An aromatic phenylalanine on a target loop marks this binding site, which also holds acidic side chains and a patch of tyrosine, proline and isoleucine. The target is a bacterial colicin D immunity protein domain-containing protein, possibly a single domain of it, and the binder is a 69-residue helical minibinder. All structures and effects on binding are estimates from structure prediction, not measurements.

Target sequence: MTKREQLYYLLEAFKRGEYDIPTFCEAYQDVFYPDIPYDELTHSELAVFDALGEVVARFSPHEDDFKACPGFYRTAKEIEAAIQKASSDLSKQS

Starting binder: SYNEVVKRILEIVENYDDEEAVDLVIEVLDESGLSDEMIERLYYIAMAQAHKKGYGEFFKRLIEWKKRR

Predicted complex (target, then binder):
Amino acid sequence: MTKREQLYYLLEAFKRGEYDIPTFCEAYQDVFYPDIPYDELTHSELAVFDALGEVVARFSPHEDDFKACPGFYRTAKEIEAAIQKASSDLSKQS
Amino acid sequence: SYNEVVKRILEIVENYDDEEAVDLVIEVLDESGLSDEMIERLYYIAMAQAHKKGYGEFFKRLIEWKKRR
């Protein structure tokens, strides 16, 4: 599978309930960051996946993290919202 | 501690340019004594921050550092 296909697969698999938030975050970062697929993505697709990656990297399930670094971390609910936004933004590219 | 390293990485990326920033980040990670799991989390935080800043050399060198590790 291409990197582009893997990114879209992750979004759909999450929508189907195949990934919890921590597992999605780990899988997403493993696909996107080691070799960002600049050649496979349009500029608008890249912007969406880039924004999602920035939020995903800040995910934490630990209350102590939020106390230690106020304003930096993102909750599971915020990650879910970011995934839904990414899916919505991508569907508008008719 | 883990969050002290997070704060240090954020400070480095904010206050130092591209190549100098990555040198400092790598030094911080190498000296941290944290578990491989924690290092991987910090690596992705650093990658996201460098990408947001448009730090091309930072991004390349951090990827290569991770592979050598």

Initially, binder Val6 and Leu10 on helix 1 and Ile45 on helix 3 surround the target's Phe72. Binder Asn3 and Arg41 engage target Asp65, while helices 3 and 4 cover target Tyr33, Pro34 and Ile36. Each candidate carries two binder swaps and is compared with the baseline, the best design so far.

The candidate with aspartate in place of Leu10 and methionine in place of His51 is predicted to be a severely compromised binder. It has no reliable pose. Aspartate puts a charge where leucine touched target Phe72, and methionine cannot reproduce histidine's hydrogen bond to target Asp50. Either change could be responsible.

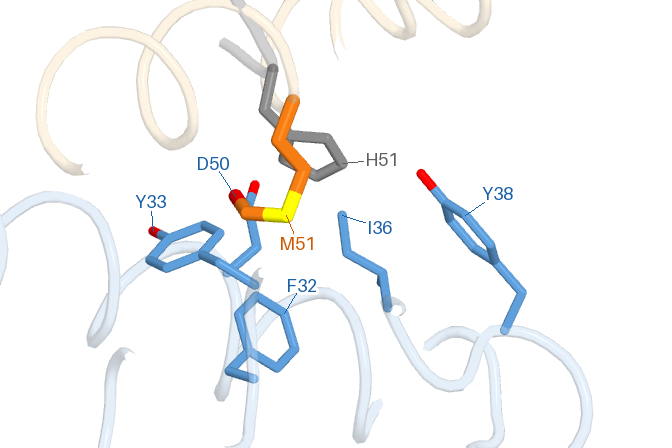
Methionine in place of His51 near target Tyr33, Ile36, Tyr38 and Asp50, with the old side chain gray, the new one orange and target residues blue. The close-ups each come from a single predicted structure, whose polar contacts are dashed; a bond that most other predictions lack is treated as absent in the text.

Carrying phenylalanine in place of Tyr2 and methionine in place of Phe59, the binder forms a stronger predicted interaction than the baseline. Position 2 stays peripheral, grazing target Asp65 as well as Tyr73. On helix 4, Met59 keeps the contact with target Ile36 but loses Tyr33. These contacts do not explain the gain. Both swaps enter the baseline.

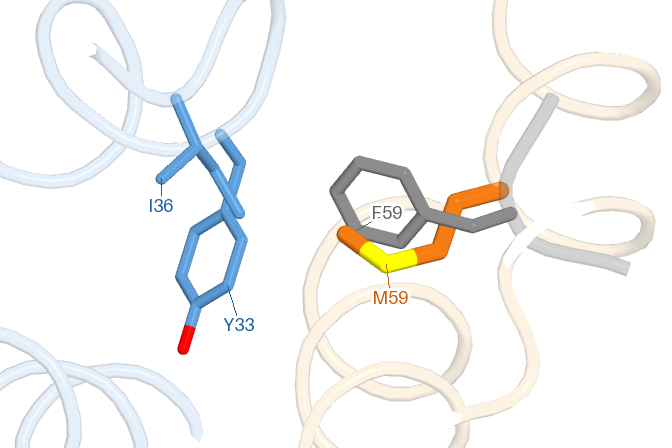
Methionine in place of binder Phe59, with target Tyr33 and Ile36.

With methionine in place of Phe2 and tyrosine in place of Leu10, predicted affinity falls sharply, and the binder cannot be placed with confidence. Phe2 only brushed the target, so suspicion falls on the bulkier, polar ring introduced beside target Phe72.

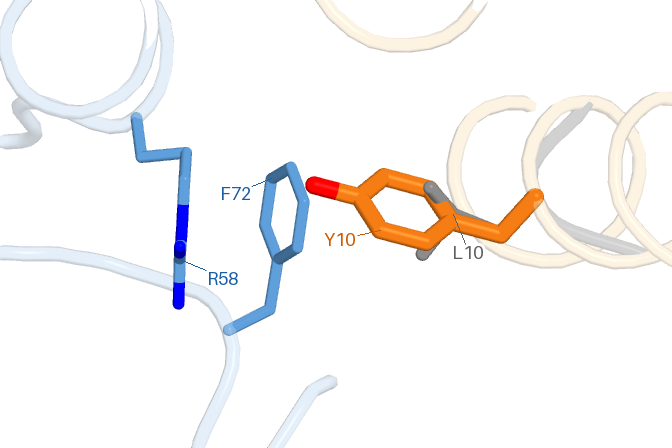
Tyrosine in place of Leu10, overlaid on the earlier design's pose, with target Arg58 and Phe72.

The candidate with isoleucine in place of Lys7 and methionine in place of Leu10 is modelled as a poorer binder. Contacts with target Cys69 and Phe72 persist, but isoleucine cannot donate lysine's hydrogen bond to the backbone of target Ala68. That loss may matter, as may methionine's greater flexibility.

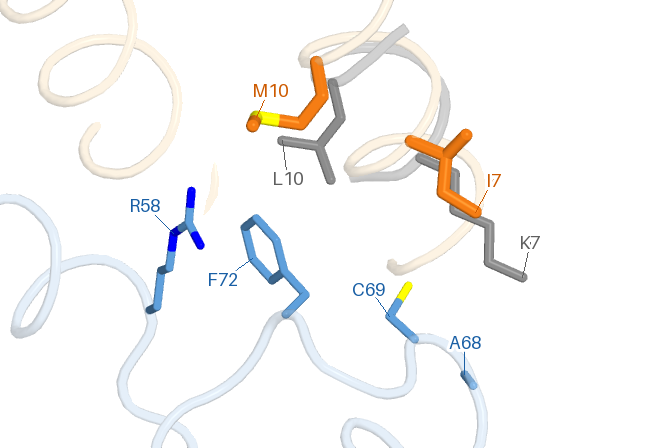
Isoleucine in place of Lys7 and methionine in place of Leu10, with target Arg58, Ala68, Cys69 and Phe72.

Carrying isoleucine in place of Asn3 and glutamate in place of Gln49, the binder is expected to interact more weakly. Ile3 lies against target Asp65 and Tyr73 without asparagine's hydrogen bonds to them. On helix 3, Glu49 gains a salt bridge to target Arg58 but approaches the like-charged target Glu54. Binder Lys52 also comes near the positive Arg58.

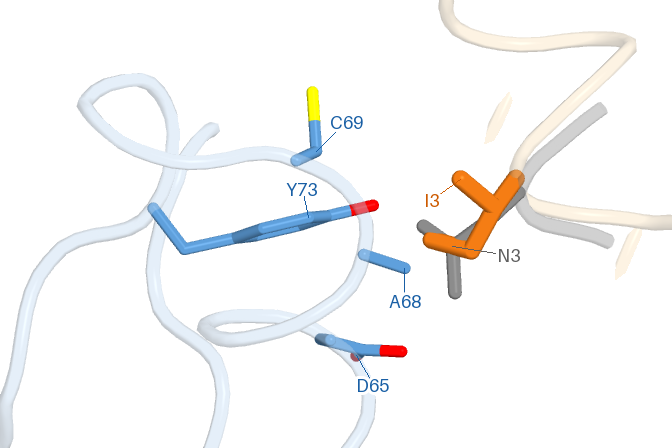
Isoleucine in place of Asn3, with target Asp65, Ala68, Cys69 and Tyr73.

With leucine in place of Tyr44 and tyrosine in place of His51, computed affinity drops far below the baseline, and no dependable pose emerges. Tyr44 lay against target Gln29 and Tyr33 and hydrogen-bonded to Asp30, a combination leucine cannot offer. Tyrosine may also fit poorly in histidine's place between target Ile36, Tyr38 and Asp50.

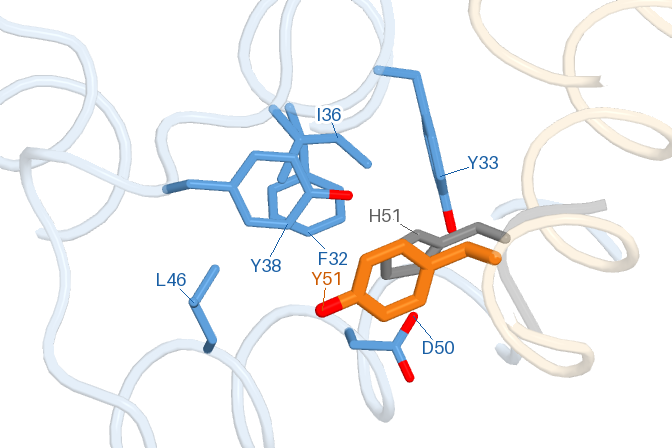
Tyrosine in place of His51, with target Tyr33, Ile36, Tyr38 and Asp50.

The candidate with lysine in place of Asn3 and lysine in place of Gln49 is predicted to bind much less well. Its placement is uncertain. Although both lysines are near target acids, Lys3 may be too long to reproduce asparagine's hydrogen bonds, and Lys49 may be repelled by target Arg58.

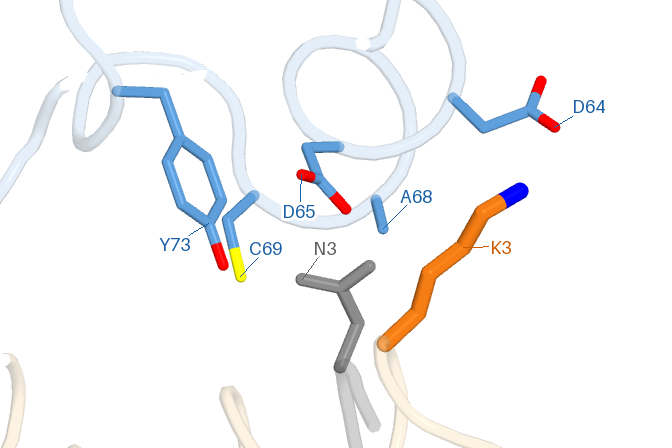
Lysine in place of Asn3, with target Asp64, Asp65, Ala68 and Tyr73.

Carrying histidine in place of Phe2 and glutamate in place of Gln49, the binder makes a stronger modelled interaction. His2 turns a glancing contact into a hydrogen bond with target Asp65. Glu49 again pairs with target Arg58, with the same like-charge approaches as before. Its success here suggests that Ile3 was the earlier liability, although His2 could account for this gain. Both swaps are carried forward.

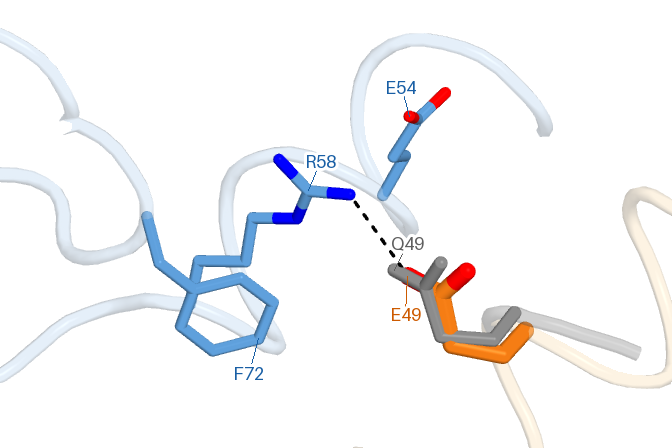
Glutamate in place of Gln49, with target Glu54, Arg58 and Phe72.

With phenylalanine in place of Ile45 and tryptophan in place of Met59, predicted affinity decreases steeply. Phe45 still meets target Phe72, but Trp59 loses target Ile36 and finds no lasting partner. Binder Arg41 and Ala48 gain contacts while Lys7 loses its hydrogen bond, suggesting that the larger rings shift the binder's seating.

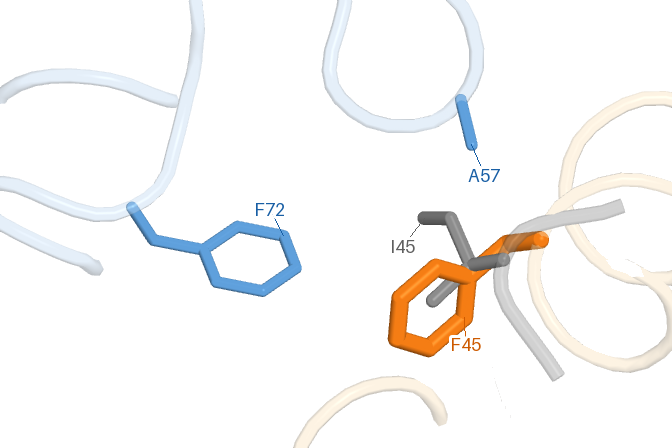
Phenylalanine in place of Ile45, with target Ala57 and Phe72.

The candidate with phenylalanine in place of Val6 and glutamate in place of Tyr44 is computed to be a far poorer binder, without a trustworthy pose. Phe6 may crowd target Phe72, while Glu44 replaces an aromatic contact with a negative charge near target Asp30.

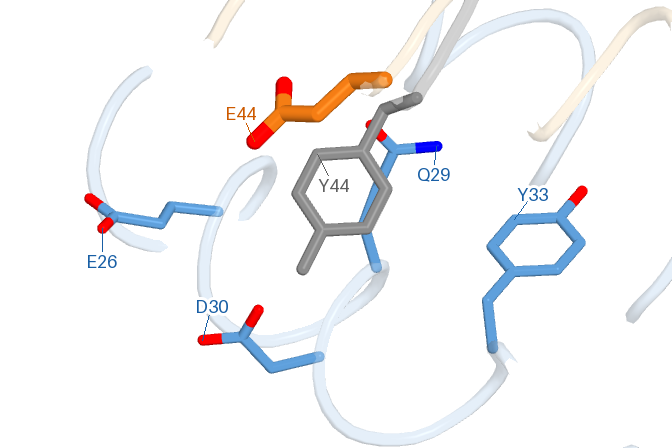
Glutamate in place of Tyr44, with target Glu26, Gln29, Asp30 and Tyr33.

Carrying methionine in place of Val6 and lysine in place of Leu10, the binder forms a weaker predicted interaction. Met6 reaches beyond target Phe72 to Cys69 and Tyr73, while binder Lys7 loses its contact with Cys69. Lys10 still touches Phe72, but a charged residue probably suits that ring less well than leucine.

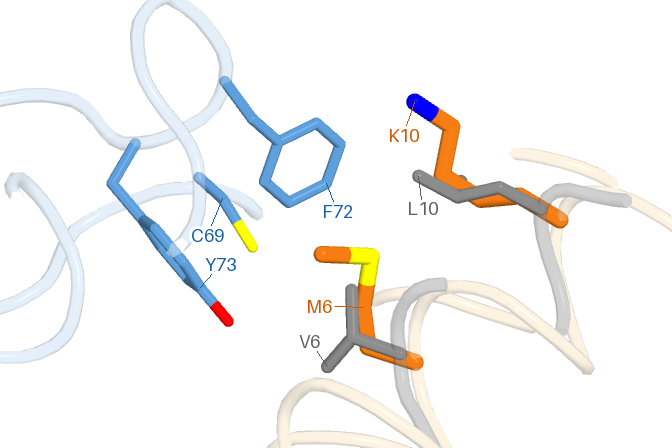
Methionine in place of Val6 and lysine in place of Leu10, with target Cys69, Phe72 and Tyr73.

With arginine in place of Ile45 and methionine in place of Ile63, expected affinity is greatly reduced, and the pose is unresolved. The isoleucines contacted target Phe72 and Pro34, respectively. A long, charged side chain at the nonpolar Phe72 contact is a plausible cause, though Met63 may contribute.

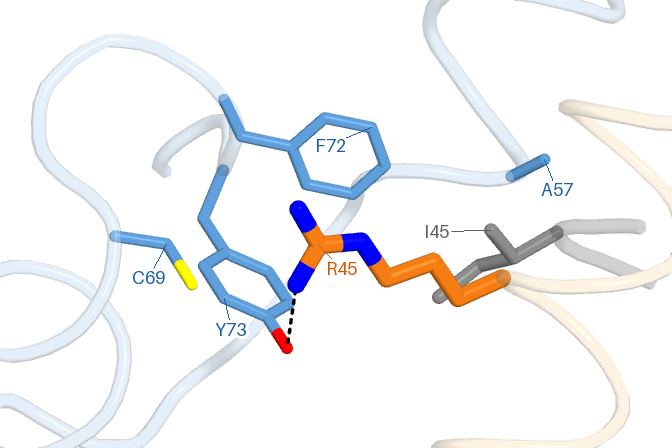
Arginine in place of Ile45, with target Ala57, Cys69, Phe72 and Tyr73.

The candidate with arginine in place of His2 and isoleucine in place of Val6 is modelled as a heavily compromised binder. Arg2 forms a salt bridge with target Asp65, and Ile6 adds target Tyr73 to its Phe72 contact, while binder Asn3 stops packing against Tyr73. Crowding is possible, but the contacts hardly explain so large a decline.

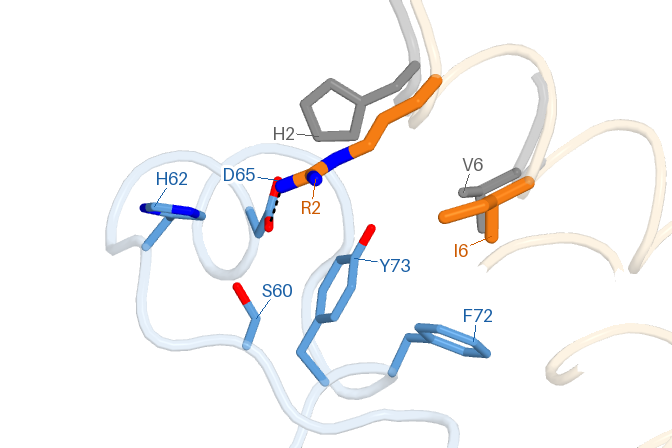
Arginine in place of His2 and isoleucine in place of Val6, with target Asp65, Phe72 and Tyr73.

Carrying serine in place of Met47 and valine in place of Ala48, the binder roughly matches the baseline's predicted interaction. Ser47 still touches target Tyr33, and Val48 packs against target Tyr33, Glu54 and Ala57, where alanine made little contact. Binder Met59 shifts from target Ile36 to Pro34. Gains and losses may cancel, and the baseline stands.

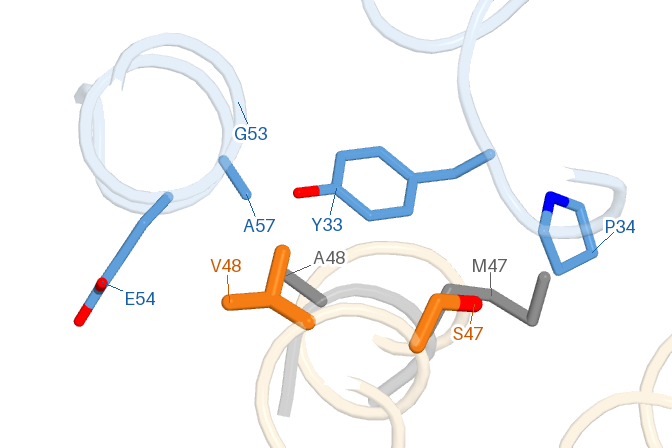
Serine in place of Met47 and valine in place of Ala48, with target Tyr33, Pro34, Glu54 and Ala57.

With histidine in place of Arg41 and valine in place of His51, computed affinity is about level with the baseline. The salt bridge to target Asp65 disappears, and Val51 touches target Asp50 without histidine's hydrogen bond or its Ile36 contact. Neither polar bond therefore appears essential, and a lost hydrogen bond alone is unlikely to explain the earlier results at position 51. Neither swap is kept.

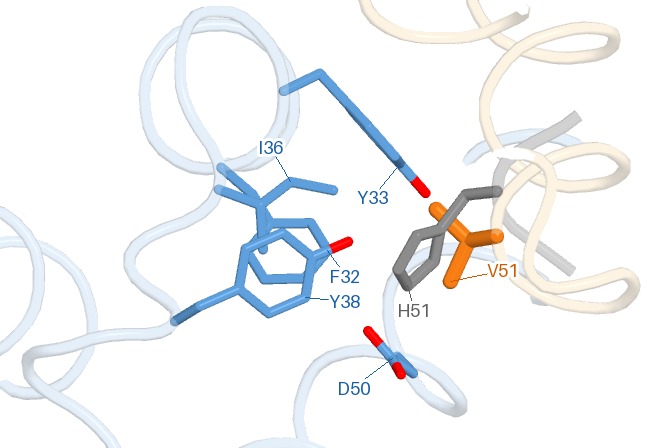
Valine in place of His51, with target Tyr33, Ile36, Tyr38 and Asp50.

The candidate with glutamine in place of Lys52 and alanine in place of Ile63 is predicted to be a greatly improved binder. Lys52 formed a salt bridge with target Glu54 but sat near target Arg58; neutral Gln52 rests against Glu54 without that repulsion. The smaller Ala63 still touches target Pro34, which binder Met59 now also reaches. Charge relief and closer fit may both contribute, and the pair joins the baseline.

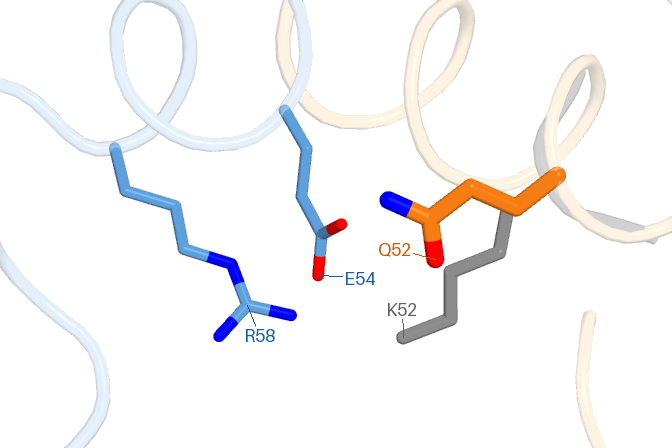
Glutamine in place of Lys52, with target Glu54 and Arg58.

Carrying tyrosine in place of Arg41 and asparagine in place of Tyr44, the binder has a weaker computed interaction. Tyr41 exchanges the salt bridge for hydrogen bonds to target Asp65 and the backbone of target Phe59. Asn44 keeps target Gln29 but loses Tyr33, and binder Glu40 approaches the like-charged target Asp30. Losing the aromatic contact is a likely cost.

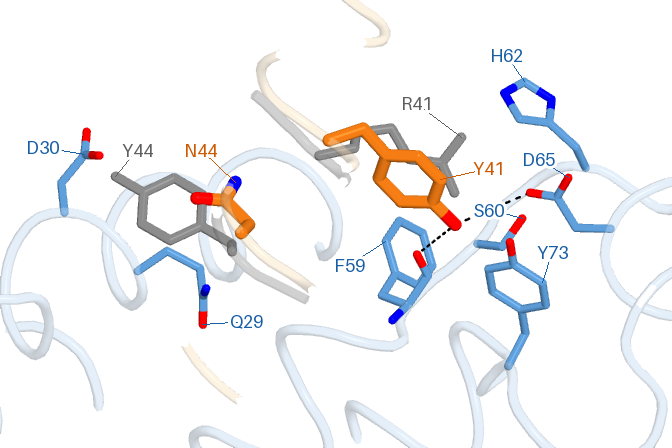
Tyrosine in place of Arg41 and asparagine in place of Tyr44, with target Gln29, Asp30, Phe59 and Asp65.

With aspartate in place of Glu49 and arginine in place of Ala63, predicted affinity falls substantially. Asp49 retains the salt bridge to target Arg58 but sits close to target Glu54. Arg63 adds a hydrogen bond to the backbone of target Pro34, yet binder Met47 loses Pro34, and His51 and Met59 lose target Tyr33. New hydrogen bonds here and elsewhere apparently fail to repay the lost packing.

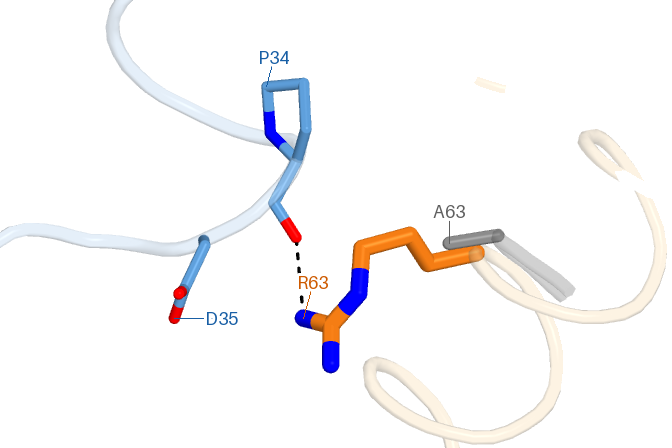
Arginine in place of Ala63, with target Pro34 and Asp35.

The best design carries His2, Glu49, Gln52, Met59 and Ala63. It is predicted to bind far better than the starting design, with a confidently modelled interface.

Final binder: SHNEVVKRILEIVENYDDEEAVDLVIEVLDESGLSDEMIERLYYIAMAEAHQKGYGEFMKRLAEWKKRR

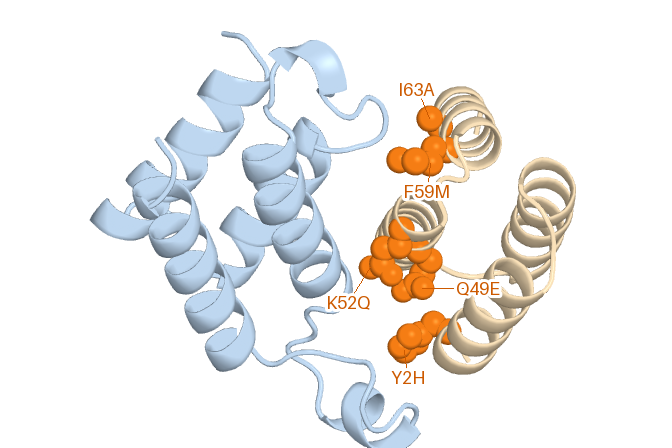
The final complex, with the target pale blue, the binder pale orange and side chains that differ from the start as orange spheres.

Because the swaps come in pairs, preferences at single positions remain inferences. Around target Phe72, the predictions favor compact aliphatic residues: binder Val6, Leu10 and Ile45. Beside them, they favor the hydrogen bonding of His2 and Asn3 to target Asp65, and of Lys7 to the target Ala68 backbone. Over target Tyr33, Pro34 and Ile36, they favor aromatic Tyr44, flexible Met59 and small Ala63, with His51 reaching toward target Asp50. Facing target Glu54 and Arg58, the preferred pair is acidic Glu49 and neutral Gln52. Binder positions 41, 47, 48 and 51 tolerate some changes.

The predictions argue against charges or larger side chains around target Phe72, replacing binder Asn3 or Tyr44, and positive charge near target Arg58. They also discourage adding a salt bridge or hydrogen bond at the expense of existing packing.